# A nanobody interface with a fission yeast high-mobility group protein

## The starting design

The target is a high-mobility group non-histone chromatin protein from Schizosaccharomyces, and the binder is a 117-residue nanobody. All structures and effects on binding come from computation, not experiment.

Target sequence: MPRAPKSSKKKDPNAPKRNMSAFMFFSIANREKVKTENPDASFGAIGSLLGKKWKELTGDKRAPYEERAREDKDRYERERSDYDNKIINDAKKNAEKEESEEKND

Starting nanobody: EVQLVESGGGLVQPGGSLRLSCVGSGRIDGFDYLGWYRQAPGQEPEFLARIDLGDYTEYADSVKGRFTISRDLAKSTVYLQMDYLKPEDTAVYYCNAEYYDGGDDAWGQGTQVTVSS

The two are predicted to dock like this:
């Protein structure tokens, strides 16, 4: 049984994904390496190791991740604005339709 | 397969506090975000809070300053501390675990929180 109906009951699947932090971009790029280096580590231990590695990076080495995060924030803000405008426009269309139907009666 | 189980819900007076817990099993260490949502009857679920692998947190404006998410990864547990509760906070509260890329997320079955005199 596919799980898609379950996911749509919990969240609007059309809502844009929230933007990721620079640390999250770093984590995604590095987590498999850290897991391979630490095969017995728990969820918390991998997260802690990634956090430690992030704190040890200098500003130059952080910059690519910070740029990706800035770009993703811009992406999210555009998508959120479009999503919000669609909700407003759909509400206007529904109100106009209901008013028209009321007049025909 | 991961299972999430919420606890700590109940009846509380306005202005009161509750602490919700969410215990995960299985492969919880593969998720990117752990979070909380709530749903009142007839409403879409409302995002409340999430925490990522680096302990970066985000909150919905409706609960910022009143709710605090935290985690104890040694216990595979996520918490939601809820202070200054209002009748408008009455809902079923769900724990959630998500992947950054929108893969299959995990949800608990929910715990009822009722704020009433």
């Amino acid at each position: 049984m596919p799980r898609a109906p379950k996911s749509s009951k919990k969240k609007d699947p059309n809502a844009p994904k929230r933007n990721m932090s620079a640390f999250m971009f770093f984590s995604i790029a590095n987590r498999e390496k850290v897991k391979t280096e630490n095969p017995d580590a728990s969820f918390g231990a991998i997260g802690s190791l990634l956090g430690k590695k992030w704190k040890e990076l200098t500003g130059d080495k952080r910059a690519p991740y910070e740029e990706r995060a800035r770009e993703d924030k811009d992406r999210y803000e555009r998508e959120r604005s479009d999503y919000d405008n669609k909700i407003i426009n759909d509400a206007k269309k529904n109100a106009e339709k209901e008013e028209s139907e009321e007049k025909n009666d | 397969e991961v299972q999430l189980v919420e606890s700590g819900g109940g009846l509380v007076q306005p202005g009161g506090s509750l602490r919700l817990s969410c215990v995960g099993s299985g492969r919880i260490d593969g998720f990117d975000y752990l979070g909380w949502y709530r749903q009142a009857p007839g409403q879409e679920p409302e995002f409340l809070a999430r925490i990522d692998l680096g302990d970066y947190t985000e909150y919905a404006d409706s609960v910022k300053g009143r709710f605090t998410i935290s985690r104890d990864l040694a216990k595979s547990t996520v918490y939601l501390q809820m202070d200054y509760l209002k009748p408008e906070d009455t809902a079923v509260y769900y724990c959630n675990a998500e992947y950054y890329d929108g893969g299959d997320d995990a949800w608990g079955q929910g715990t009822q929180v009722t704020v009433s005199s």

Numbering is sequential along each chain, with no antibody scheme applied. Binder Asp32, Tyr33 and Asp52 gather around the target's helical Met24, and Asp32 also pairs with target Arg31. Binder Leu53 rests on target Phe23, and binder Tyr100 on target Met20 and Ile28. Target Arg18 meets binder Phe47, Arg50 and Glu58, while target Lys11 forms salt bridges with binder Glu98 and Asp105.

Each mutant is compared with the parent, the best design up to that point. Mutated positions always belong to the binder.

## CDR1 and CDR3

Arginine in place of Tyr100 is expected to hurt. The tyrosine lies against target Met20 and Ile28, whereas the mutant cannot be placed reliably. A positive charge probably suits this nonpolar patch less well than a ring does.

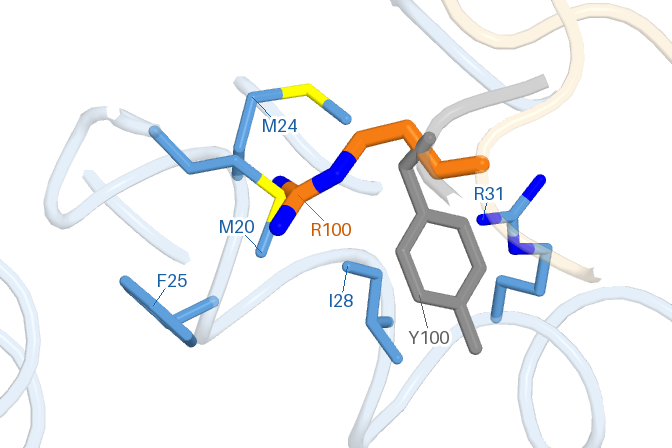
Arginine in place of Tyr100, overlaid on the parent's pose near target Met20, Met24 and Ile28, with the old side chain gray, the new one orange and target residues blue. The close-ups each come from a single predicted structure, whose polar contacts are dashed; a bond that most other predictions lack is treated as absent in the text.

Phenylalanine in place of Ile28 is predicted to stabilize the complex, and this mutant becomes the parent. Neither side chain keeps a steady hold on the target. The binder changes position, so the benefit may be indirect, perhaps through the shape of CDR1.

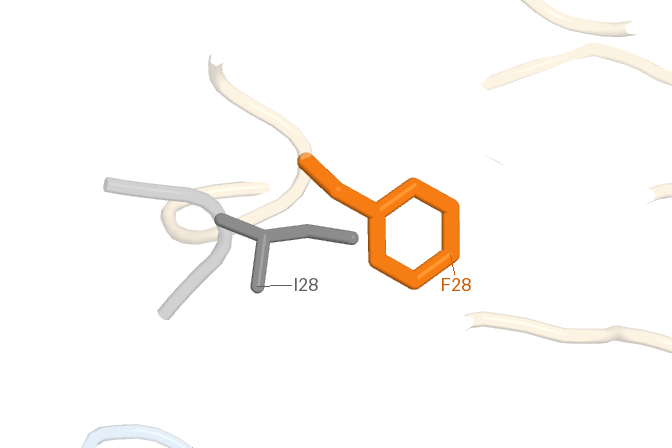
Phenylalanine in place of Ile28, with no target residue close enough to draw.

Together, phenylalanine in place of Tyr33 and serine in place of Tyr100 are predicted to be very harmful. In the parent, Tyr33 hydrogen-bonds to target Ser21 and touches Met24, while Tyr100 lies along target Lys17 and Met20 and bonds to the Arg18 backbone. The mutant has no dependable pose. Losing either the first hydroxyl or the second ring could be responsible.

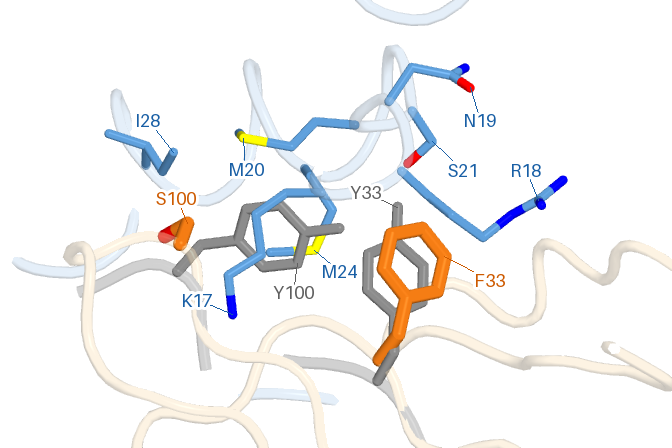
Phenylalanine in place of Tyr33 and serine in place of Tyr100, near target Lys17, Arg18, Met20, Ser21 and Met24.

A mutant with valine in place of both Asp32 and Tyr100, and glutamine in place of Asp105, is expected to hurt badly. It removes the ring at 100 and the acids that pair with target Arg31 and Lys17, respectively. Its placement is uncertain, and no single mutation can be blamed.

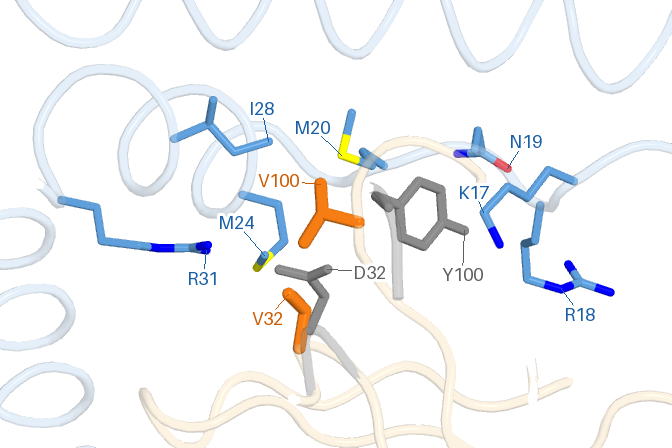
Valine in place of Asp32 and Tyr100, overlaid on the parent's pose near target Lys17, Met20, Met24 and Arg31.

## CDR2 beside target Arg18 and Phe23

Aspartate in place of Glu58 is predicted to be harmless, with no clear gain, so the parent stays. The glutamate only grazes target Ser21, whereas the shorter acid pairs with target Arg18. Binder Arg50 no longer sits near that like charge, and binder Tyr56 gains a hydrogen bond to target Trp54. Favorable-looking contacts evidently need not add up to an improvement.

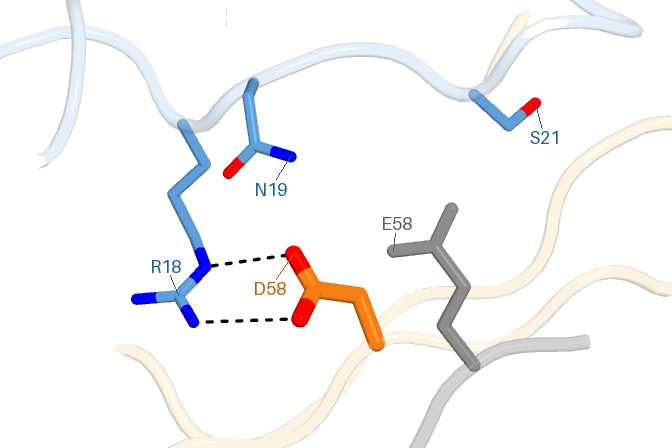
Aspartate in place of Glu58, near target Arg18, Asn19 and Ser21.

Combining tryptophan in place of Leu53 with aspartate in place of Glu58 is expected to help, and both are carried forward. Like the leucine, the tryptophan covers target Phe23 and Gly47, but it trades Phe43 for Ser48 as the pose shifts. Asp58 again pairs with target Arg18, and binder Asp55 gains a salt bridge to target Lys55. Since the aspartate alone changes little, the tryptophan probably drives the gain, its broad ring lying where a glycine leaves the target helix exposed.

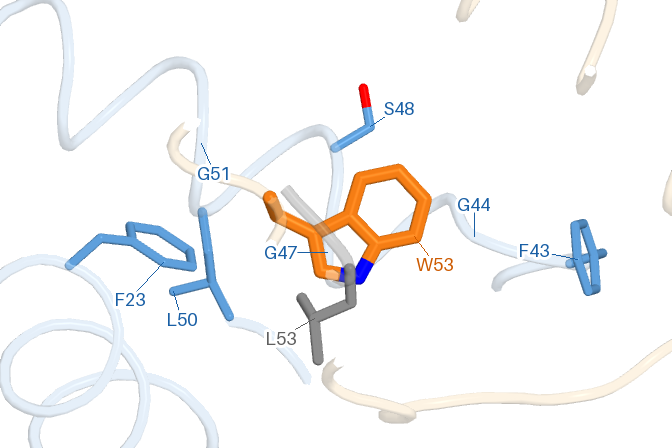
Tryptophan in place of Leu53, near target Phe23, Phe43, Gly47 and Ser48.

## The target's N-terminal segment and helical face

With glutamate in place of Asp105, the complex is predicted to be destabilized. The aspartate only brushes target Ser7 and Ser8, while the longer acid reaches Lys11. However, binder Arg50 moves back beside target Arg18, and that repulsion may outweigh the new salt bridge.

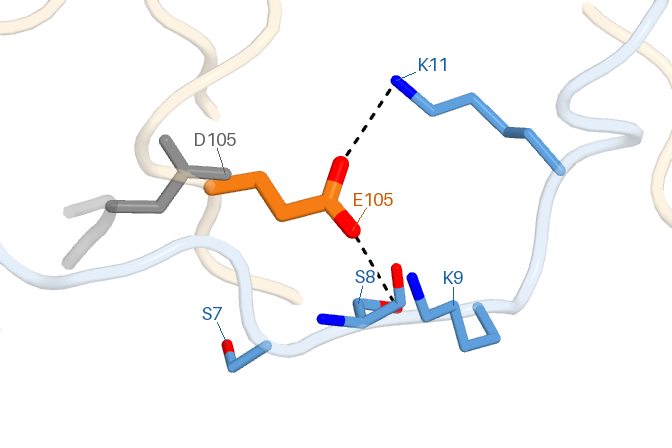
Glutamate in place of Asp105, near target Ser7, Ser8 and Lys11.

Leucine in place of Gly54 is predicted to destabilize the complex severely. The glycine just touches target Phe23, and the mutant finds no convincing pose. There may be no room for a large side chain, or the CDR2 turn may need glycine's backbone freedom.

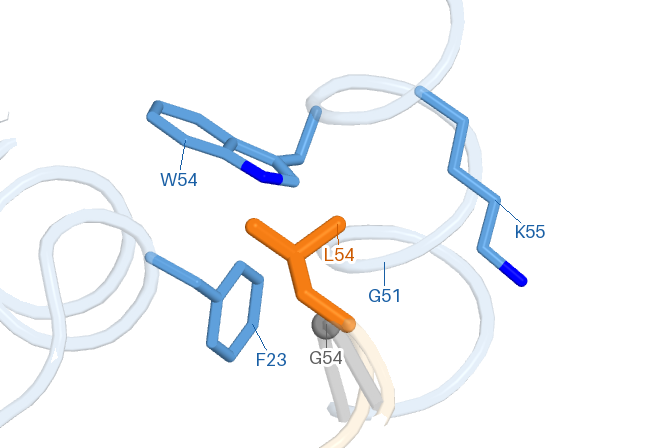
Leucine in place of Gly54, overlaid on the parent's pose near target Phe23, Gly51, Trp54 and Lys55.

Methionine in place of Tyr33 is expected to hurt greatly. Both residues contact target Met24, although binder Arg50 again approaches target Arg18 in the mutant. The contacts explain little of so large a loss, but tyrosine's rigid ring and hydroxyl may both matter.

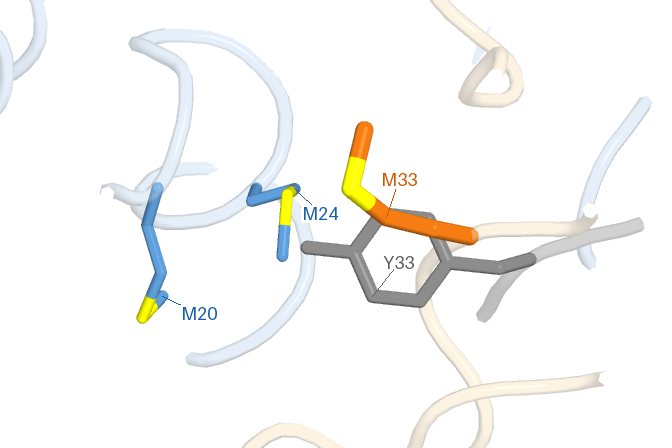
Methionine in place of Tyr33, near target Met20 and Met24.

Histidine in place of Asp105 is predicted to be harmful. Faint contact with target Ser7 and Ser8 gives way to no lasting contact. Negative charge may suit this lysine-rich segment, yet glutamate also fares worse, so charge cannot be the whole explanation.

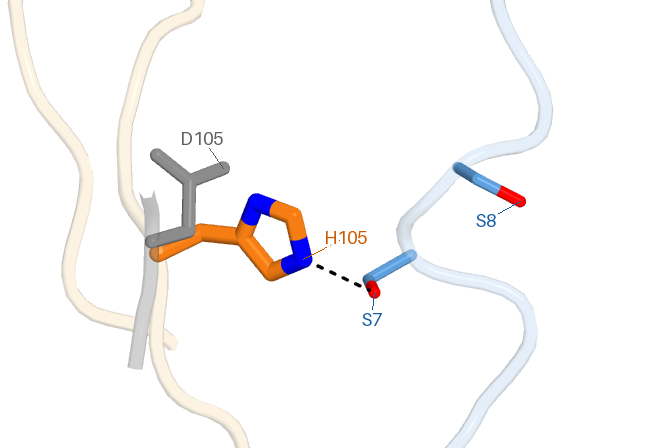
Histidine in place of Asp105, near target Ser7 and Ser8.

Threonine in place of Asp55, with phenylalanine in place of Tyr56, is expected to hurt considerably. In the parent, the acid pairs with target Lys55 and the tyrosine nestles against target Ser21, Phe23 and Trp54. The mutant cannot be positioned with confidence, and the lost charge and lost hydroxyl cannot be told apart as causes.

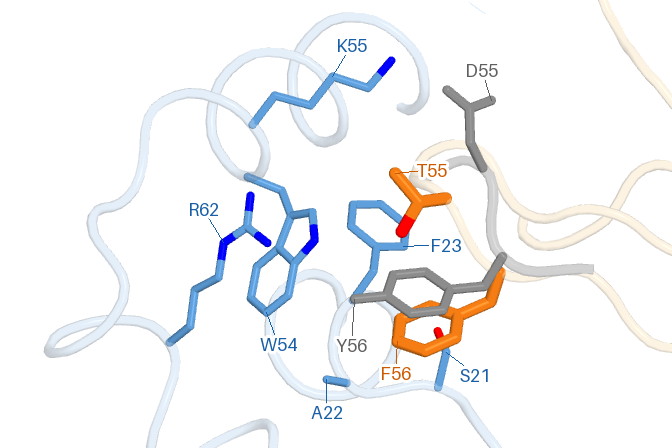
Threonine in place of Asp55 and phenylalanine in place of Tyr56, overlaid on the parent's pose near target Phe23, Trp54 and Lys55.

## The CDR loops and their supporting positions

Serine in place of Gly26, glutamine in place of Phe28 and phenylalanine in place of Leu34 are jointly predicted to be helpful, giving a new parent. Ser26 skims target Gly44, position 28 loses its light contact around target Phe43, and position 34 has no steady contact in either form. Elsewhere, binder Asp61 gains a salt bridge to target Arg80. The effect seems indirect and cannot be assigned to one mutation.

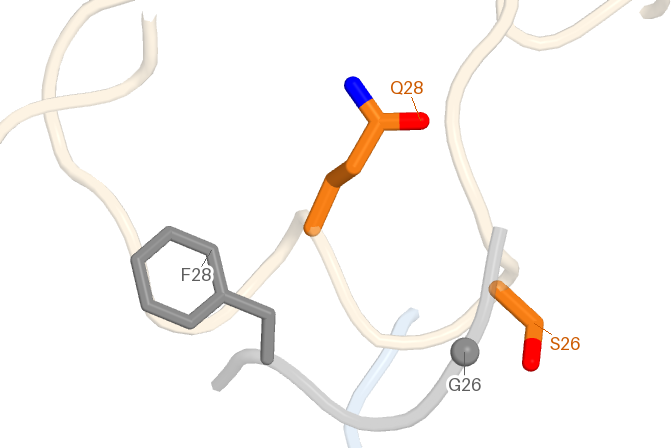
Serine in place of Gly26 and glutamine in place of Phe28, with the old binder overlaid on the new pose and no target residue close enough to draw.

Proline in place of Asp58 is predicted to destabilize the complex greatly. The salt bridge to target Arg18 disappears, as does the backbone hydrogen bond from binder Tyr59 to the same residue. Proline probably both removes a useful charge and distorts the strand.

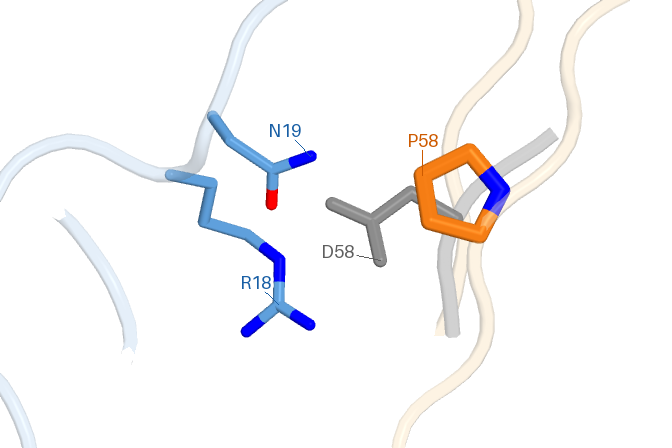
Proline in place of Asp58, near target Arg18 and Asn19.

Glycine in place of Ser26, paired with serine in place of Trp53, is expected to hurt. Position 26 loses its slight touch on target Gly44. Ser53 hardly reaches target Phe23 and Met24, leaving the tryptophan's site uncovered, and the salt bridges to target Lys55 and Arg80 are lost. The missing ring is a plausible cause, though it is not tested alone.

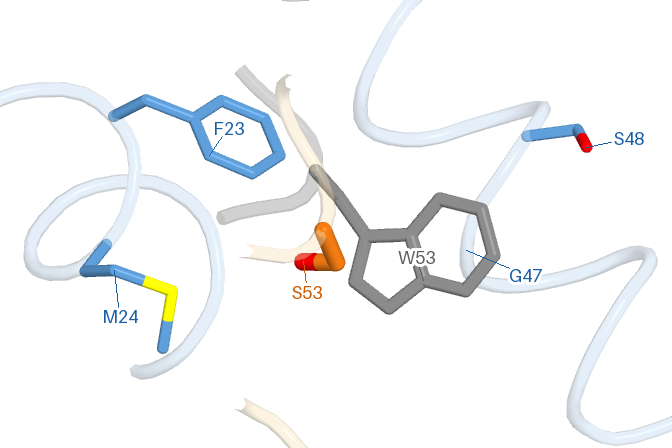
Serine in place of Trp53, near target Phe23, Met24, Gly47 and Ser48.

A mutant carrying threonine in place of Ser26 and tyrosine in place of Gly54 is predicted to be strongly harmful. The original residues lightly touch target Gly44 and target Phe23 and Lys55, respectively, and the mutant has no reliable pose. This fits the earlier sign that position 54 rejects bulk, although the threonine may contribute.

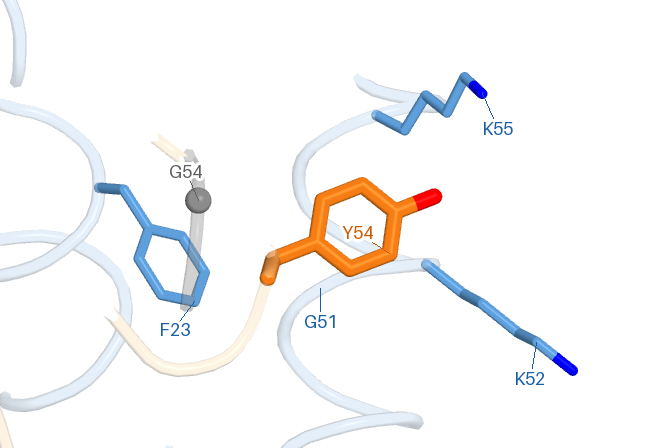
Tyrosine in place of Gly54, near target Phe23, Gly51 and Lys55.

Valine in place of Asp29 and phenylalanine in place of Asp32 are together expected to hurt severely. Their contacts with target Phe43 and Met24, respectively, fade, and the salt bridge to target Arg31 vanishes. The pose shifts, bringing binder Phe31 onto the target but breaking the bonds from binder Asp58 and Tyr59 to target Arg18. Added hydrophobicity apparently does not compensate for these polar anchors.

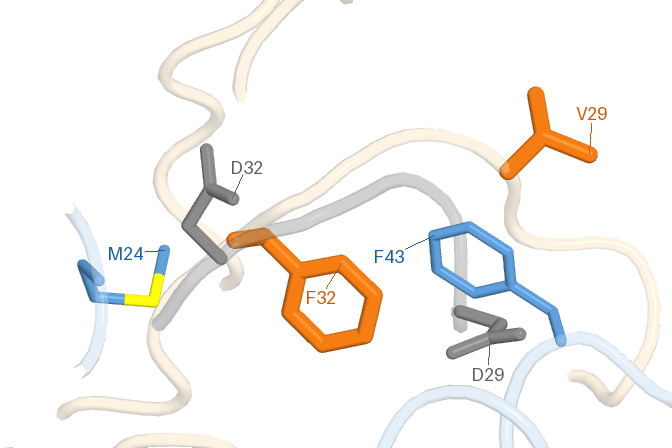
Valine in place of Asp29 and phenylalanine in place of Asp32, near target Met24 and Phe43, with the old binder overlaid on the new pose.

Threonine in place of Asn96 is predicted to be highly destabilizing to the complex. Neither residue contacts the target steadily, yet the binder moves, Tyr56 loses target Trp54, and Trp53 slides from target Ser48 toward Gly44. The asparagine may support the fold at the base of CDR3.

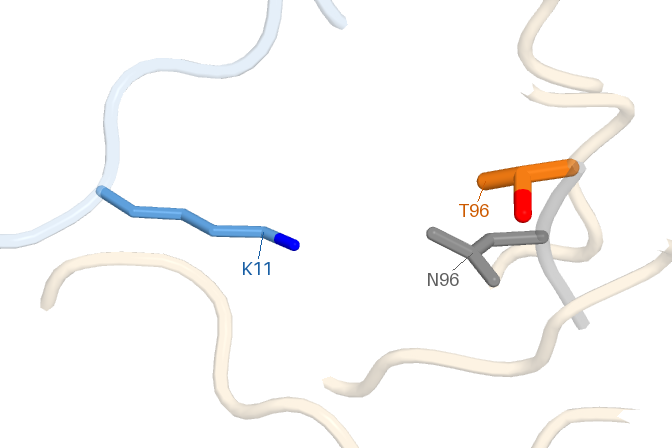
Threonine in place of Asn96, near target Lys11.

## The assembled interface

The best design carries serine in place of Gly26, glutamine in place of Ile28, phenylalanine in place of Leu34, tryptophan in place of Leu53 and aspartate in place of Glu58. It is predicted to form a far more favorable complex than the start, with a confidently modelled interface.

Final nanobody: EVQLVESGGGLVQPGGSLRLSCVGSSRQDGFDYFGWYRQAPGQEPEFLARIDWGDYTDYADSVKGRFTISRDLAKSTVYLQMDYLKPEDTAVYYCNAEYYDGGDDAWGQGTQVTVSS

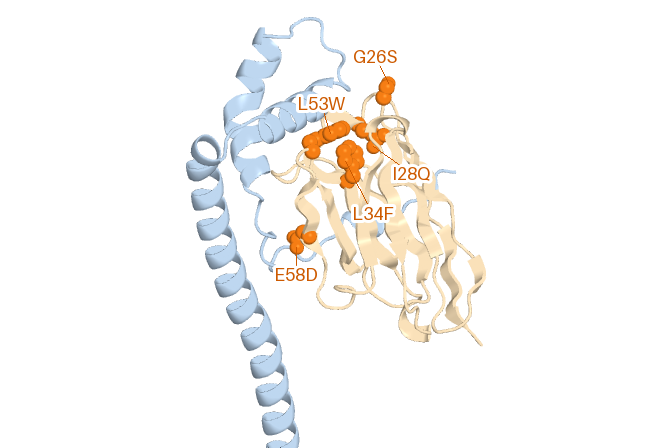
The final complex, with the target pale blue, the binder pale orange and side chains that differ from the start as orange spheres.

The predictions favor an aromatic center: binder Trp53 over target Phe23 and Gly47, Tyr56 against target Trp54, and Tyr33 and Tyr100 on the patch around target Met20 and Met24. Around it, they favor binder aspartates at 32, 55, 58, 61 and 105, facing target Arg31, Lys55, Arg18, Arg80 and Lys11, respectively, although several are never tested alone.

They disfavor bulk at binder position 54, proline at 58, arginine at 100, methionine at 33 and hydrophobic replacement of the CDR1 acids. Poses that bring binder Arg50 close to target Arg18 also tend to fare worse. Positions with little direct contact deserve care too, as the predictions favor keeping Asn96 and the CDR1 combination of Ser26, Gln28 and Phe34.